Client: What are we starting from?

Consultant: The target is an Spx/MgsR family RNA polymerase-binding regulatory protein from Lactococcus: MINIYYNTKNHGFYRTIEWLEYHQISYDLKPILQLTREDFLKILSLTDNGFEDLFSLKKVHKQAFDIYTMNQLIDYILENPKMLKAPIAFNEKHLLIGYDAGEIRVFLSRNHRKEELKLTKSRINFENT

The starting design is a 77-residue minibinder: MEIVRRIVRFLRRKFFRFFRNFRPEKRSFVAGLEEFERFLERFSSELEERQASMDEEELRELATPRFEEFFERLARR

Predicted structure:
């Protein structure tokens, strides 16, 4: 199950959904305005560089980023979630911001393993008949 | 003042990278974030006092082992 927050249904949003549906990967969609503190903290924990990965500093007043504590910055973002880059796709281990054809494949590794095992077992059974 | 803020940003990046790569089994991200914020508050005051006598490179060299000590303590718990 992949959780997806979106702002607008832009090109990146549709490419993400099309890719997930093509690969038959389950997902849950929520508008970015419904972003919870719990989900934002999960997203933040999956970043490599923290807040910097989630929005452009040019779109956020640089002085606010430098002055705020991390808790104040979290509160600011949750009151203004449309400032975040979107779509945001995540599960327990992986995060993807925006659509990238290469990076989205991080969501395939577990599902691909399960499908490959099923196909291998089916071929073995068929050949042994 | 501006130097200290750059070092604080540097330490924030180290925290997220280390937490992502080393997830303490017994400690939530939220609790770790709160402890890190307290560390930053106390250490940023020290950095502001020292910036009169140390340049940015020297301050970064001071900050690195202090962060490593903090994170080792965080990971042990």
């Amino acid at each position: 199950m992949i959780n997806i927050y979106y702002n607008t249904k832009n090109h990146g949003f549709y490419r993400t959904i099309e890719w997930l549906e093509y690969h038959q990967i389950s997902y849950d969609l929520k508008p970015i305005l419904q972003l919870t503190r719990e989900d934002f903290l999960k997203i933040l924990s999956l970043t490599d560089n923290g807040f910097e990965d989630l929005f452009s500093l040019k779109k956020v007043h640089k002085q606010a980023f430098d002055i705020y504590t991390m808790n104040q910055l979290i509160d600011y973002i949750l009151e203004n979630p449309k400032m975040l880059k979107a779509p945001i796709a995540f599960n327990e281990k992986h995060l993807l911001i925006g659509y990238d054809a290469g990076e989205i494949r991080v969501f395939l590794s577990r599902n691909h393993r399960k499908e490959e095992l099923k196909l291998t077992k089916s071929r073995i059974n068929f050949e042994n008949t | 003042m501006e130097i200290v803020r750059r070092i604080v940003r540097f330490l924030r990046r180290k925290f997220f990278r280390f937490f992502r790569n080393f997830r303490p089994e017994k400690r939530s991200f939220v609790a770790g974030l709160e402890e890190f914020e307290r560390f930053l508050e106390r250490f940023s005051s020290e950095l502001e006092e020292r910036q009169a006598s140390m340049d940015e490179e020297e301050l970064r060299e001071l900050a690195t082992p202090r962060f490593e000590e903090f994170f080792e303590r965080l990971a042990r718990r």

Every structure and outcome here comes from computer prediction, with no laboratory measurement behind it.

Client: How does it sit?

Consultant: Two binder helices meet the target. On the first, Phe16 lies against the target's Leu44, Asn49, Gly50, Phe51 and Met70. Around it, the binder's Arg9 and Arg13 form salt bridges with target Asp66 and Glu52, while its Arg12, Arg17 and Arg20 make hydrogen bonds. On the second helix, Phe29 rests on target Leu44 and Ser45, Leu33 and Phe36 touch target Met70, and Glu37 hydrogen-bonds to that methionine's backbone. This is our working design until something beats it.

Client: Do R13I, F16V and E37K improve complementarity with the target?

Consultant: No, predicted binding worsens greatly, and no reliable pose emerges. Isoleucine cannot keep the salt bridge to target Glu52, valine is much smaller than the binder's Phe16, and lysine reverses the charge beside target Met70. Any of these could be responsible.

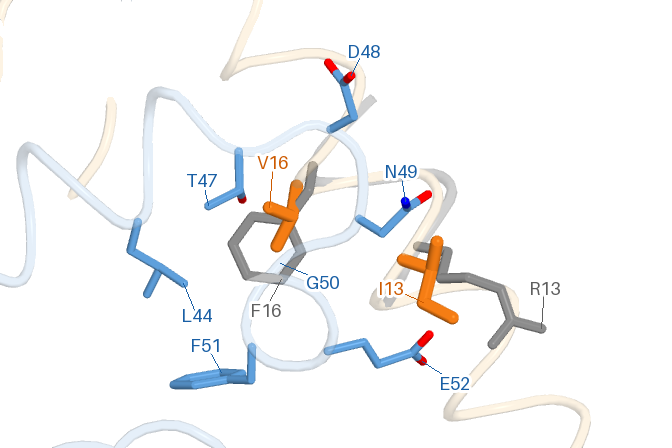
F16V and R13I overlaid on the earlier pose near target Leu44, Asn49, Phe51 and Glu52, with old side chains gray, new ones orange and target residues blue. Throughout, dashed lines are the polar contacts of just the one model drawn; the text counts only contacts that most of the models share.

Client: Is the R13E, R17Y, F29L variant worth pursuing?

Consultant: No, it is predicted to bind far worse, with no dependable placement. Glutamate would face the target's Glu52 and probably repel it. The design also replaces the arginine bonded to target Asn49 and shrinks the side chain on target Leu44 and Ser45.

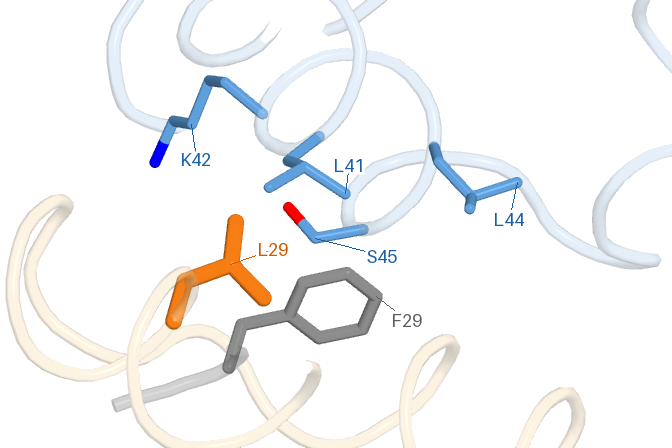
F29L beside target Leu41, Leu44 and Ser45.

Client: Tell me if R12K with E37K compromises binding.

Consultant: Yes, severely in the prediction, which leaves the pose uncertain. The binder's Arg12 bonds to the target's Tyr68 backbone, and its Glu37 to the Met70 backbone. Lysine preserves the first charge but reverses the second, so I suspect E37K more.

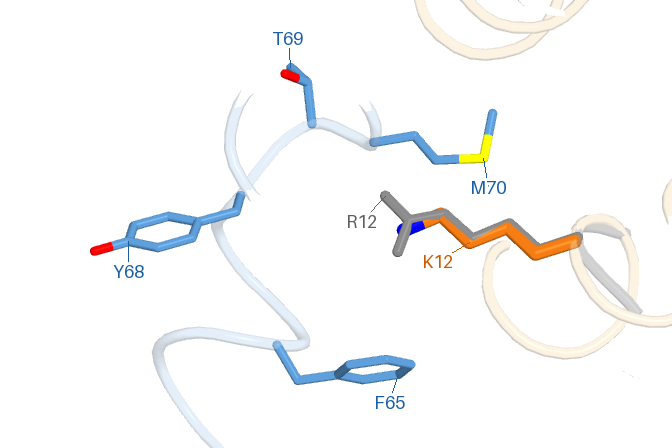
R12K overlaid on the earlier pose near target Phe65, Tyr68 and Met70.

Client: Do E37D and L40F improve the fit?

Consultant: Yes, predicted binding improves. The shorter Asp37 keeps the bond to the target's Met70 backbone and adds bonds to target Asn71, including its backbone. The binder's Leu40 only grazes target Met70, whereas Phe40 lies against target Ile67, Tyr68 and Thr69. A better-placed carboxylate and a broader hydrophobic surface may both help. This becomes the working design.

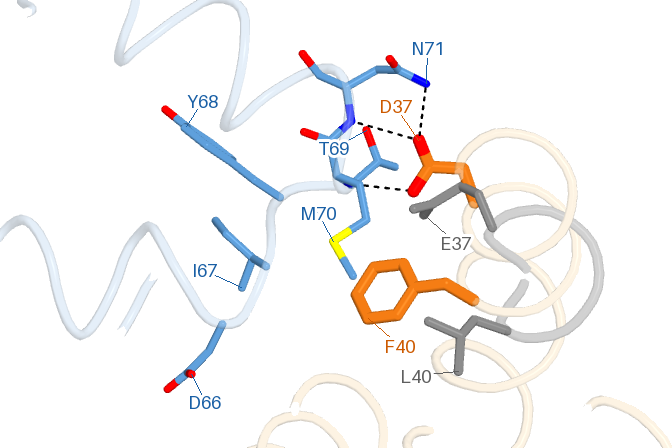
E37D and L40F with target Ile67, Tyr68, Thr69, Met70 and Asn71.

Client: Is a design with R20H and D37S worth pursuing?

Consultant: No, expected binding is far worse, and the binder finds no convincing position. Its Arg20 now bonds to the backbones of target Leu46 and Lys93 and pairs with target Asp48. Histidine is shorter and mostly neutral, while serine removes the carboxylate bonded to target Met70 and Asn71.

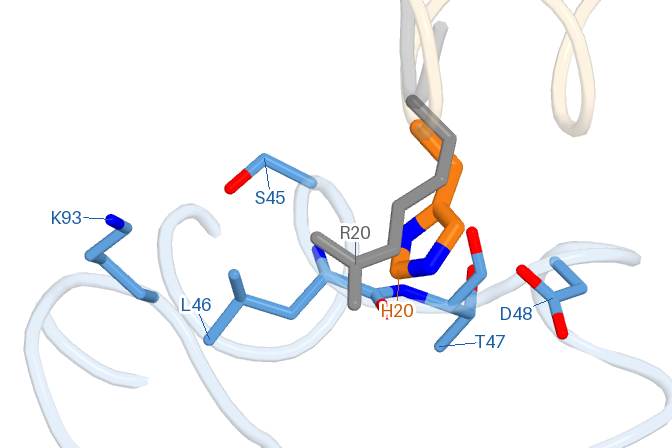
R20H overlaid on the earlier pose near target Leu46, Asp48 and Lys93.

Client: Do L33I and D37Y compromise binding?

Consultant: Yes, the predicted loss is large, with no trustworthy pose. Isoleucine branches closer to the backbone than leucine, which may spoil packing on target Met70. Tyrosine puts a bulky ring where a small acid bonds to the target's backbone.

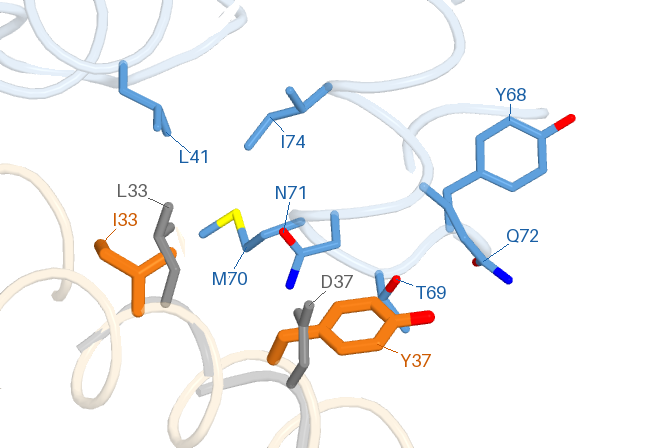
D37Y and L33I overlaid on the earlier pose near target Thr69, Met70 and Asn71.

Client: Do R5S and E41V improve complementarity?

Consultant: Yes, modelled binding improves. The binder's Arg5 only leans on target Asp66, while Ser5 also hydrogen-bonds to it. Val41 has less contact with target Thr69 than the glutamate it replaces, so contacts don't explain any benefit there. Both mutations enter the working design.

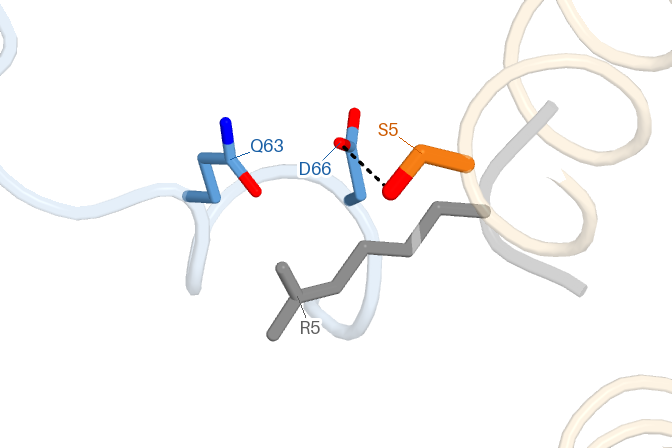
R5S beside target Gln63 and Asp66.

Client: Is V8R, D37H, F40R worth pursuing?

Consultant: No, it is predicted to bind far worse, without a settled pose. Arginine might suit target Asp66, which the binder's Val8 touches, but this design also gives up the carboxylate at target Asn71 and the ring on target Ile67 and Thr69.

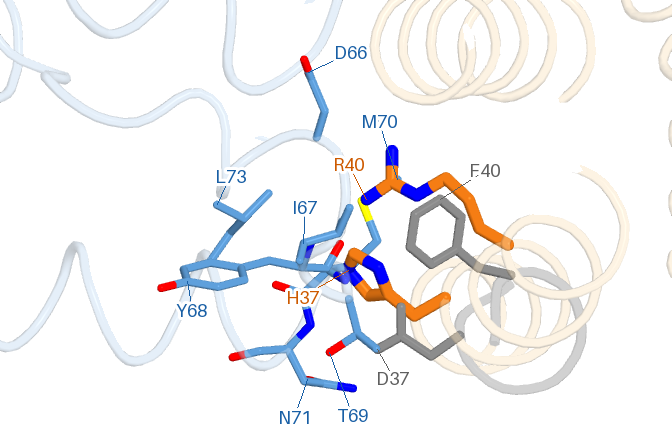
D37H and F40R overlaid on the earlier pose near target Ile67, Thr69, Met70 and Asn71.

Client: Tell me if F16T with D37T compromises binding.

Consultant: Yes, heavily, and the prediction cannot place the binder reliably. A small, polar threonine probably cannot cover target Leu44, Phe51 and Met70 as phenylalanine does. The other threonine lacks aspartate's charge for bonding to the target's backbone.

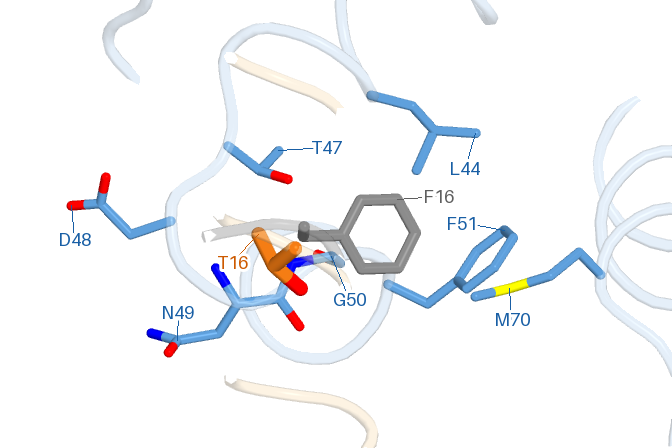
F16T overlaid on the earlier pose near target Leu44, Phe51 and Met70.

Client: Do R20K, F29M and F40L improve the interface?

Consultant: No, predicted binding worsens greatly. The binder's Lys20 keeps the contacts with target Leu46 and Asp48, and its Met29 still meets target Leu41, Leu44 and Ser45. Leu40, however, loses hold of target Ile67 and Thr69, and the binder's Ser5 and Arg12 lose contacts too. That points toward the missing ring at position 40, without isolating it.

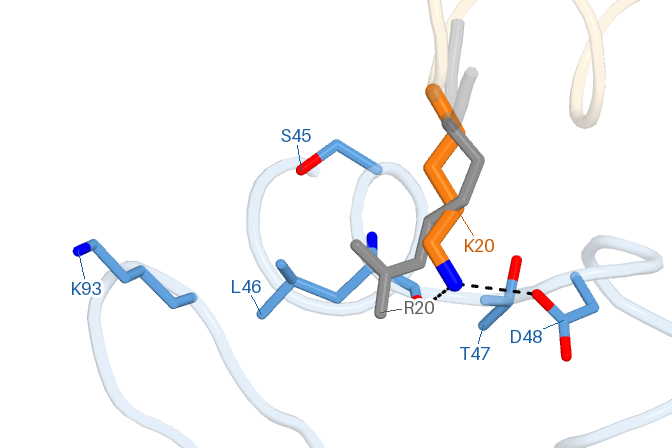
R20K with target Leu46, Asp48 and Lys93.

Client: Is F16W with L33F worth pursuing?

Consultant: No, computed binding is far worse, and the pose is unresolved. Both mutations enlarge side chains that already touch target Met70, so crowding is a plausible cause.

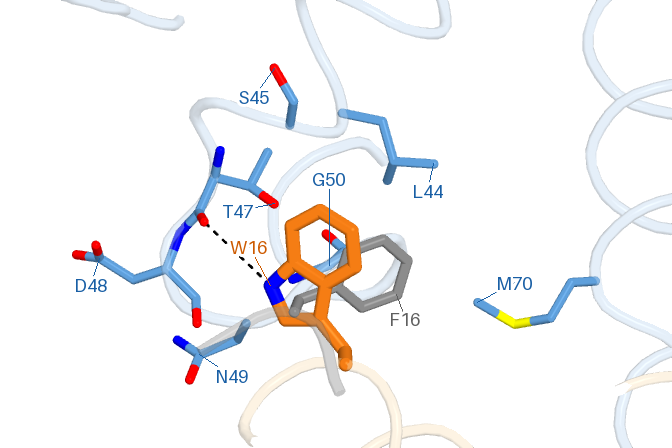
F16W near target Leu44, Asn49, Gly50 and Met70.

Client: Do F29N and D37N compromise binding?

Consultant: Yes, sharply in the prediction, with no credible pose. The binder's Asn29 offers a polar group to the target's Leu41 and Leu44. Its Asn37 keeps aspartate's shape but swaps an accepting oxygen for a donor, which may suit the target's backbone less.

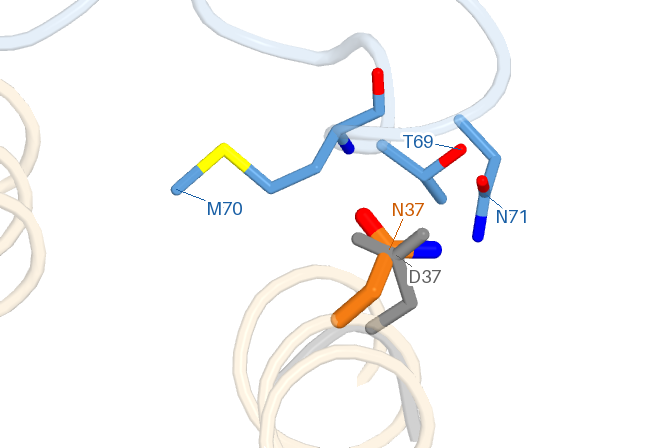
D37N overlaid on the earlier pose near target Thr69, Met70 and Asn71.

Client: Do R20S and D37F improve complementarity?

Consultant: No, predicted binding falls a long way, and placement is unreliable. Serine cannot form a salt bridge with target Asp48, and phenylalanine's ring cannot replace the hydrogen bonds to target Met70 and Asn71.

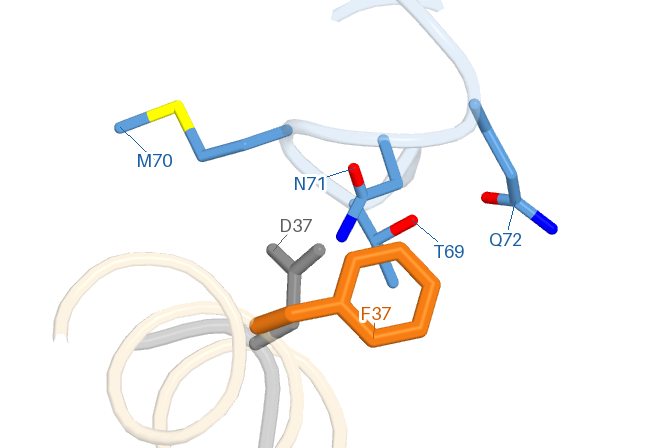
D37F overlaid on the earlier pose near target Thr69, Met70 and Asn71.

Client: Is S5K with F15L worth pursuing?

Consultant: No, it is expected to bind far worse. The binder's Lys5 touches target Asp66 but loses serine's hydrogen bond and forms no salt bridge. Its Phe15 rests on target Met70 in the working design, while Leu15 hardly reaches. Opposite charges alone apparently don't guarantee a useful pairing.

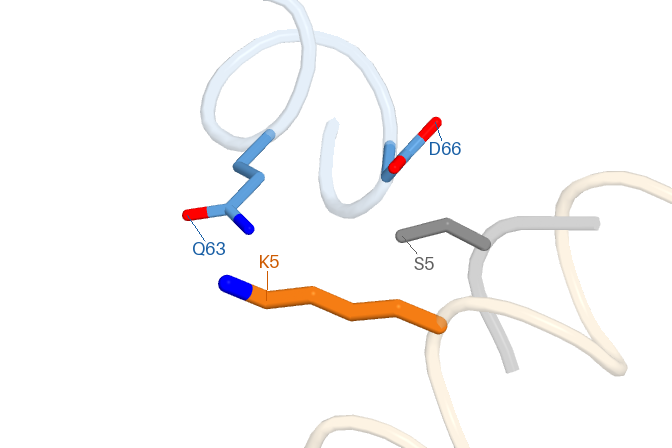
S5K beside target Gln63 and Asp66.

Client: Tell me if F15W, R20T and V41L compromise binding.

Consultant: Yes, predicted binding is worse. The binder's Trp15 still meets target Met70, and its Leu41 gains packing on target Thr69. But Thr20 trades the contacts with target Leu46 and Asp48 for a bond to the target's Thr47 backbone, and the binder's Arg12 loses its bond to target Tyr68. These losses seem to outweigh the gains.

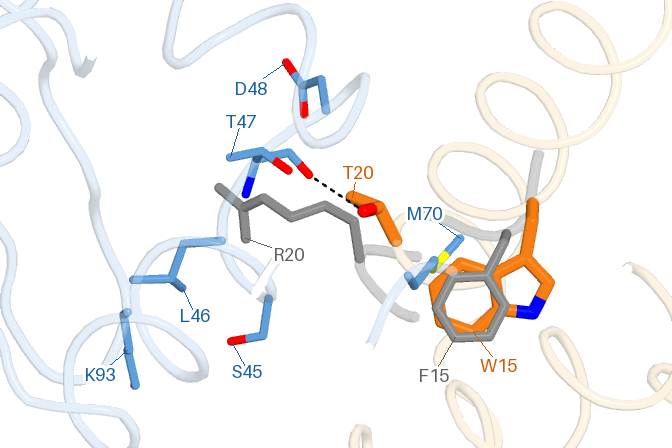
R20T and F15W with target Leu46, Thr47, Asp48 and Met70.

Client: Do F16L and R17Y improve the fit?

Consultant: No, modelled binding worsens greatly. The binder's Leu16 still touches target Leu44 and Met70 but misses Asn49, Gly50 and Phe51. Its Tyr17 makes no lasting contact, giving up the bond to target Asn49. Both mutations therefore appear to loosen the grip on the same target loop.

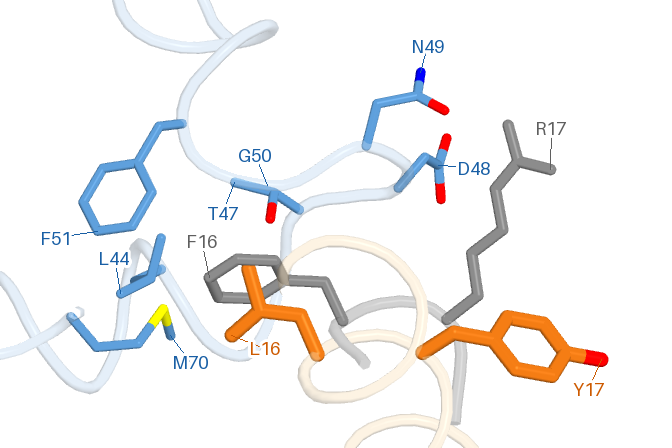
F16L and R17Y with target Leu44, Asn49, Gly50, Phe51 and Met70.

Client: Is F16G with F36R worth pursuing?

Consultant: No, predicted binding is far worse, with no firm pose. Glycine removes the central ring and may weaken the helix, while arginine brings a charge against the target's hydrophobic Met70.

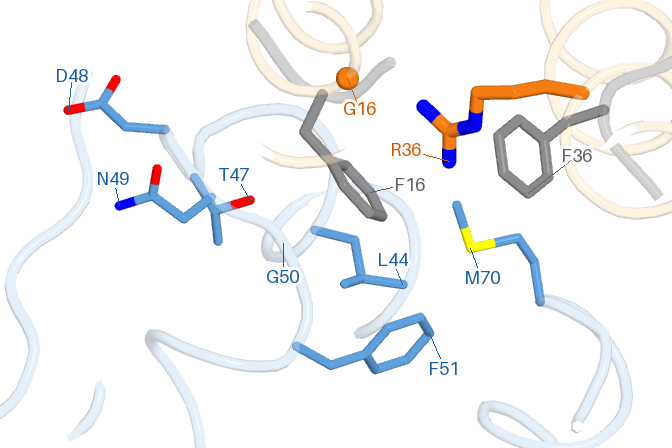
F16G and F36R overlaid on the earlier pose near target Leu44, Phe51 and Met70.

Client: Do E2P, R12K and E34N compromise binding?

Consultant: They don't; they are predicted to strengthen it, and all are kept. The binder's Lys12 retains arginine's bonds to the backbones of target Phe65, Asp66 and Tyr68. Its Asn34 bonds to target Asn71 as glutamate does, and its Pro2 makes no stable contact. The binder's Ser5 even loses its bond to target Asp66, so contacts don't explain the gain. Since lysine is tolerated here, E37K looks the likelier problem in the earlier pairing with R12K.

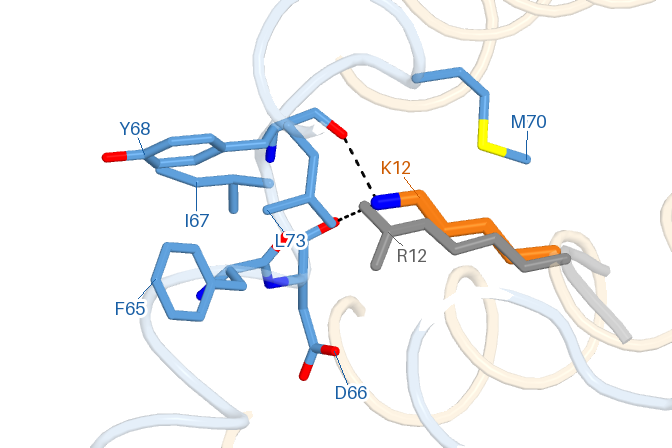
R12K with target Phe65, Asp66, Tyr68 and Met70.

Client: Which design is best overall?

Consultant: This last one, carrying E2P, R5S, R12K, E34N, E37D, L40F and E41V. It has a confident modelled interface and is predicted to bind far better than the start.

Its sequence is: MPIVSRIVRFLKRKFFRFFRNFRPEKRSFVAGLNEFDRFFVRFSSELEERQASMDEEELRELATPRFEEFFERLARR

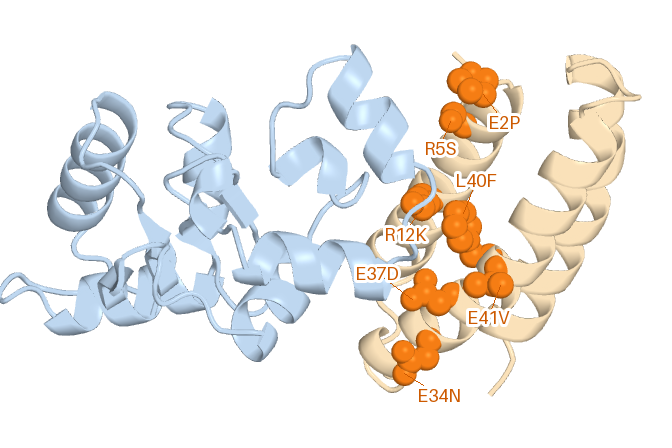
The final complex, with the target pale blue, the binder pale orange and side chains that differ from the start as orange spheres.

Client: What does this target want from a binder?

Consultant: The predictions favor hydrophobic packing around target Met70 and Leu44, supplied by the binder's Phe15, Phe16, Phe29, Leu33 and Phe36, with Phe40 covering target Ile67 and Thr69. They favor a short acid at binder position 37, bonding to target Met70 and Asn71.

Around that core, they favor arginines at binder positions 9, 13 and 20 facing target Asp66, Glu52 and Asp48, and another at 17 for target Asn49. Lysine or arginine at binder position 12 serves the target's backbone near Tyr68, and a small serine suits position 5.

Designs fare worse when they resize the binder's Phe16, remove the acid at 37, lose the ring at 40 or replace Arg20. Those mutations always come with others, so the advice to avoid them rests on recurring patterns in the predictions.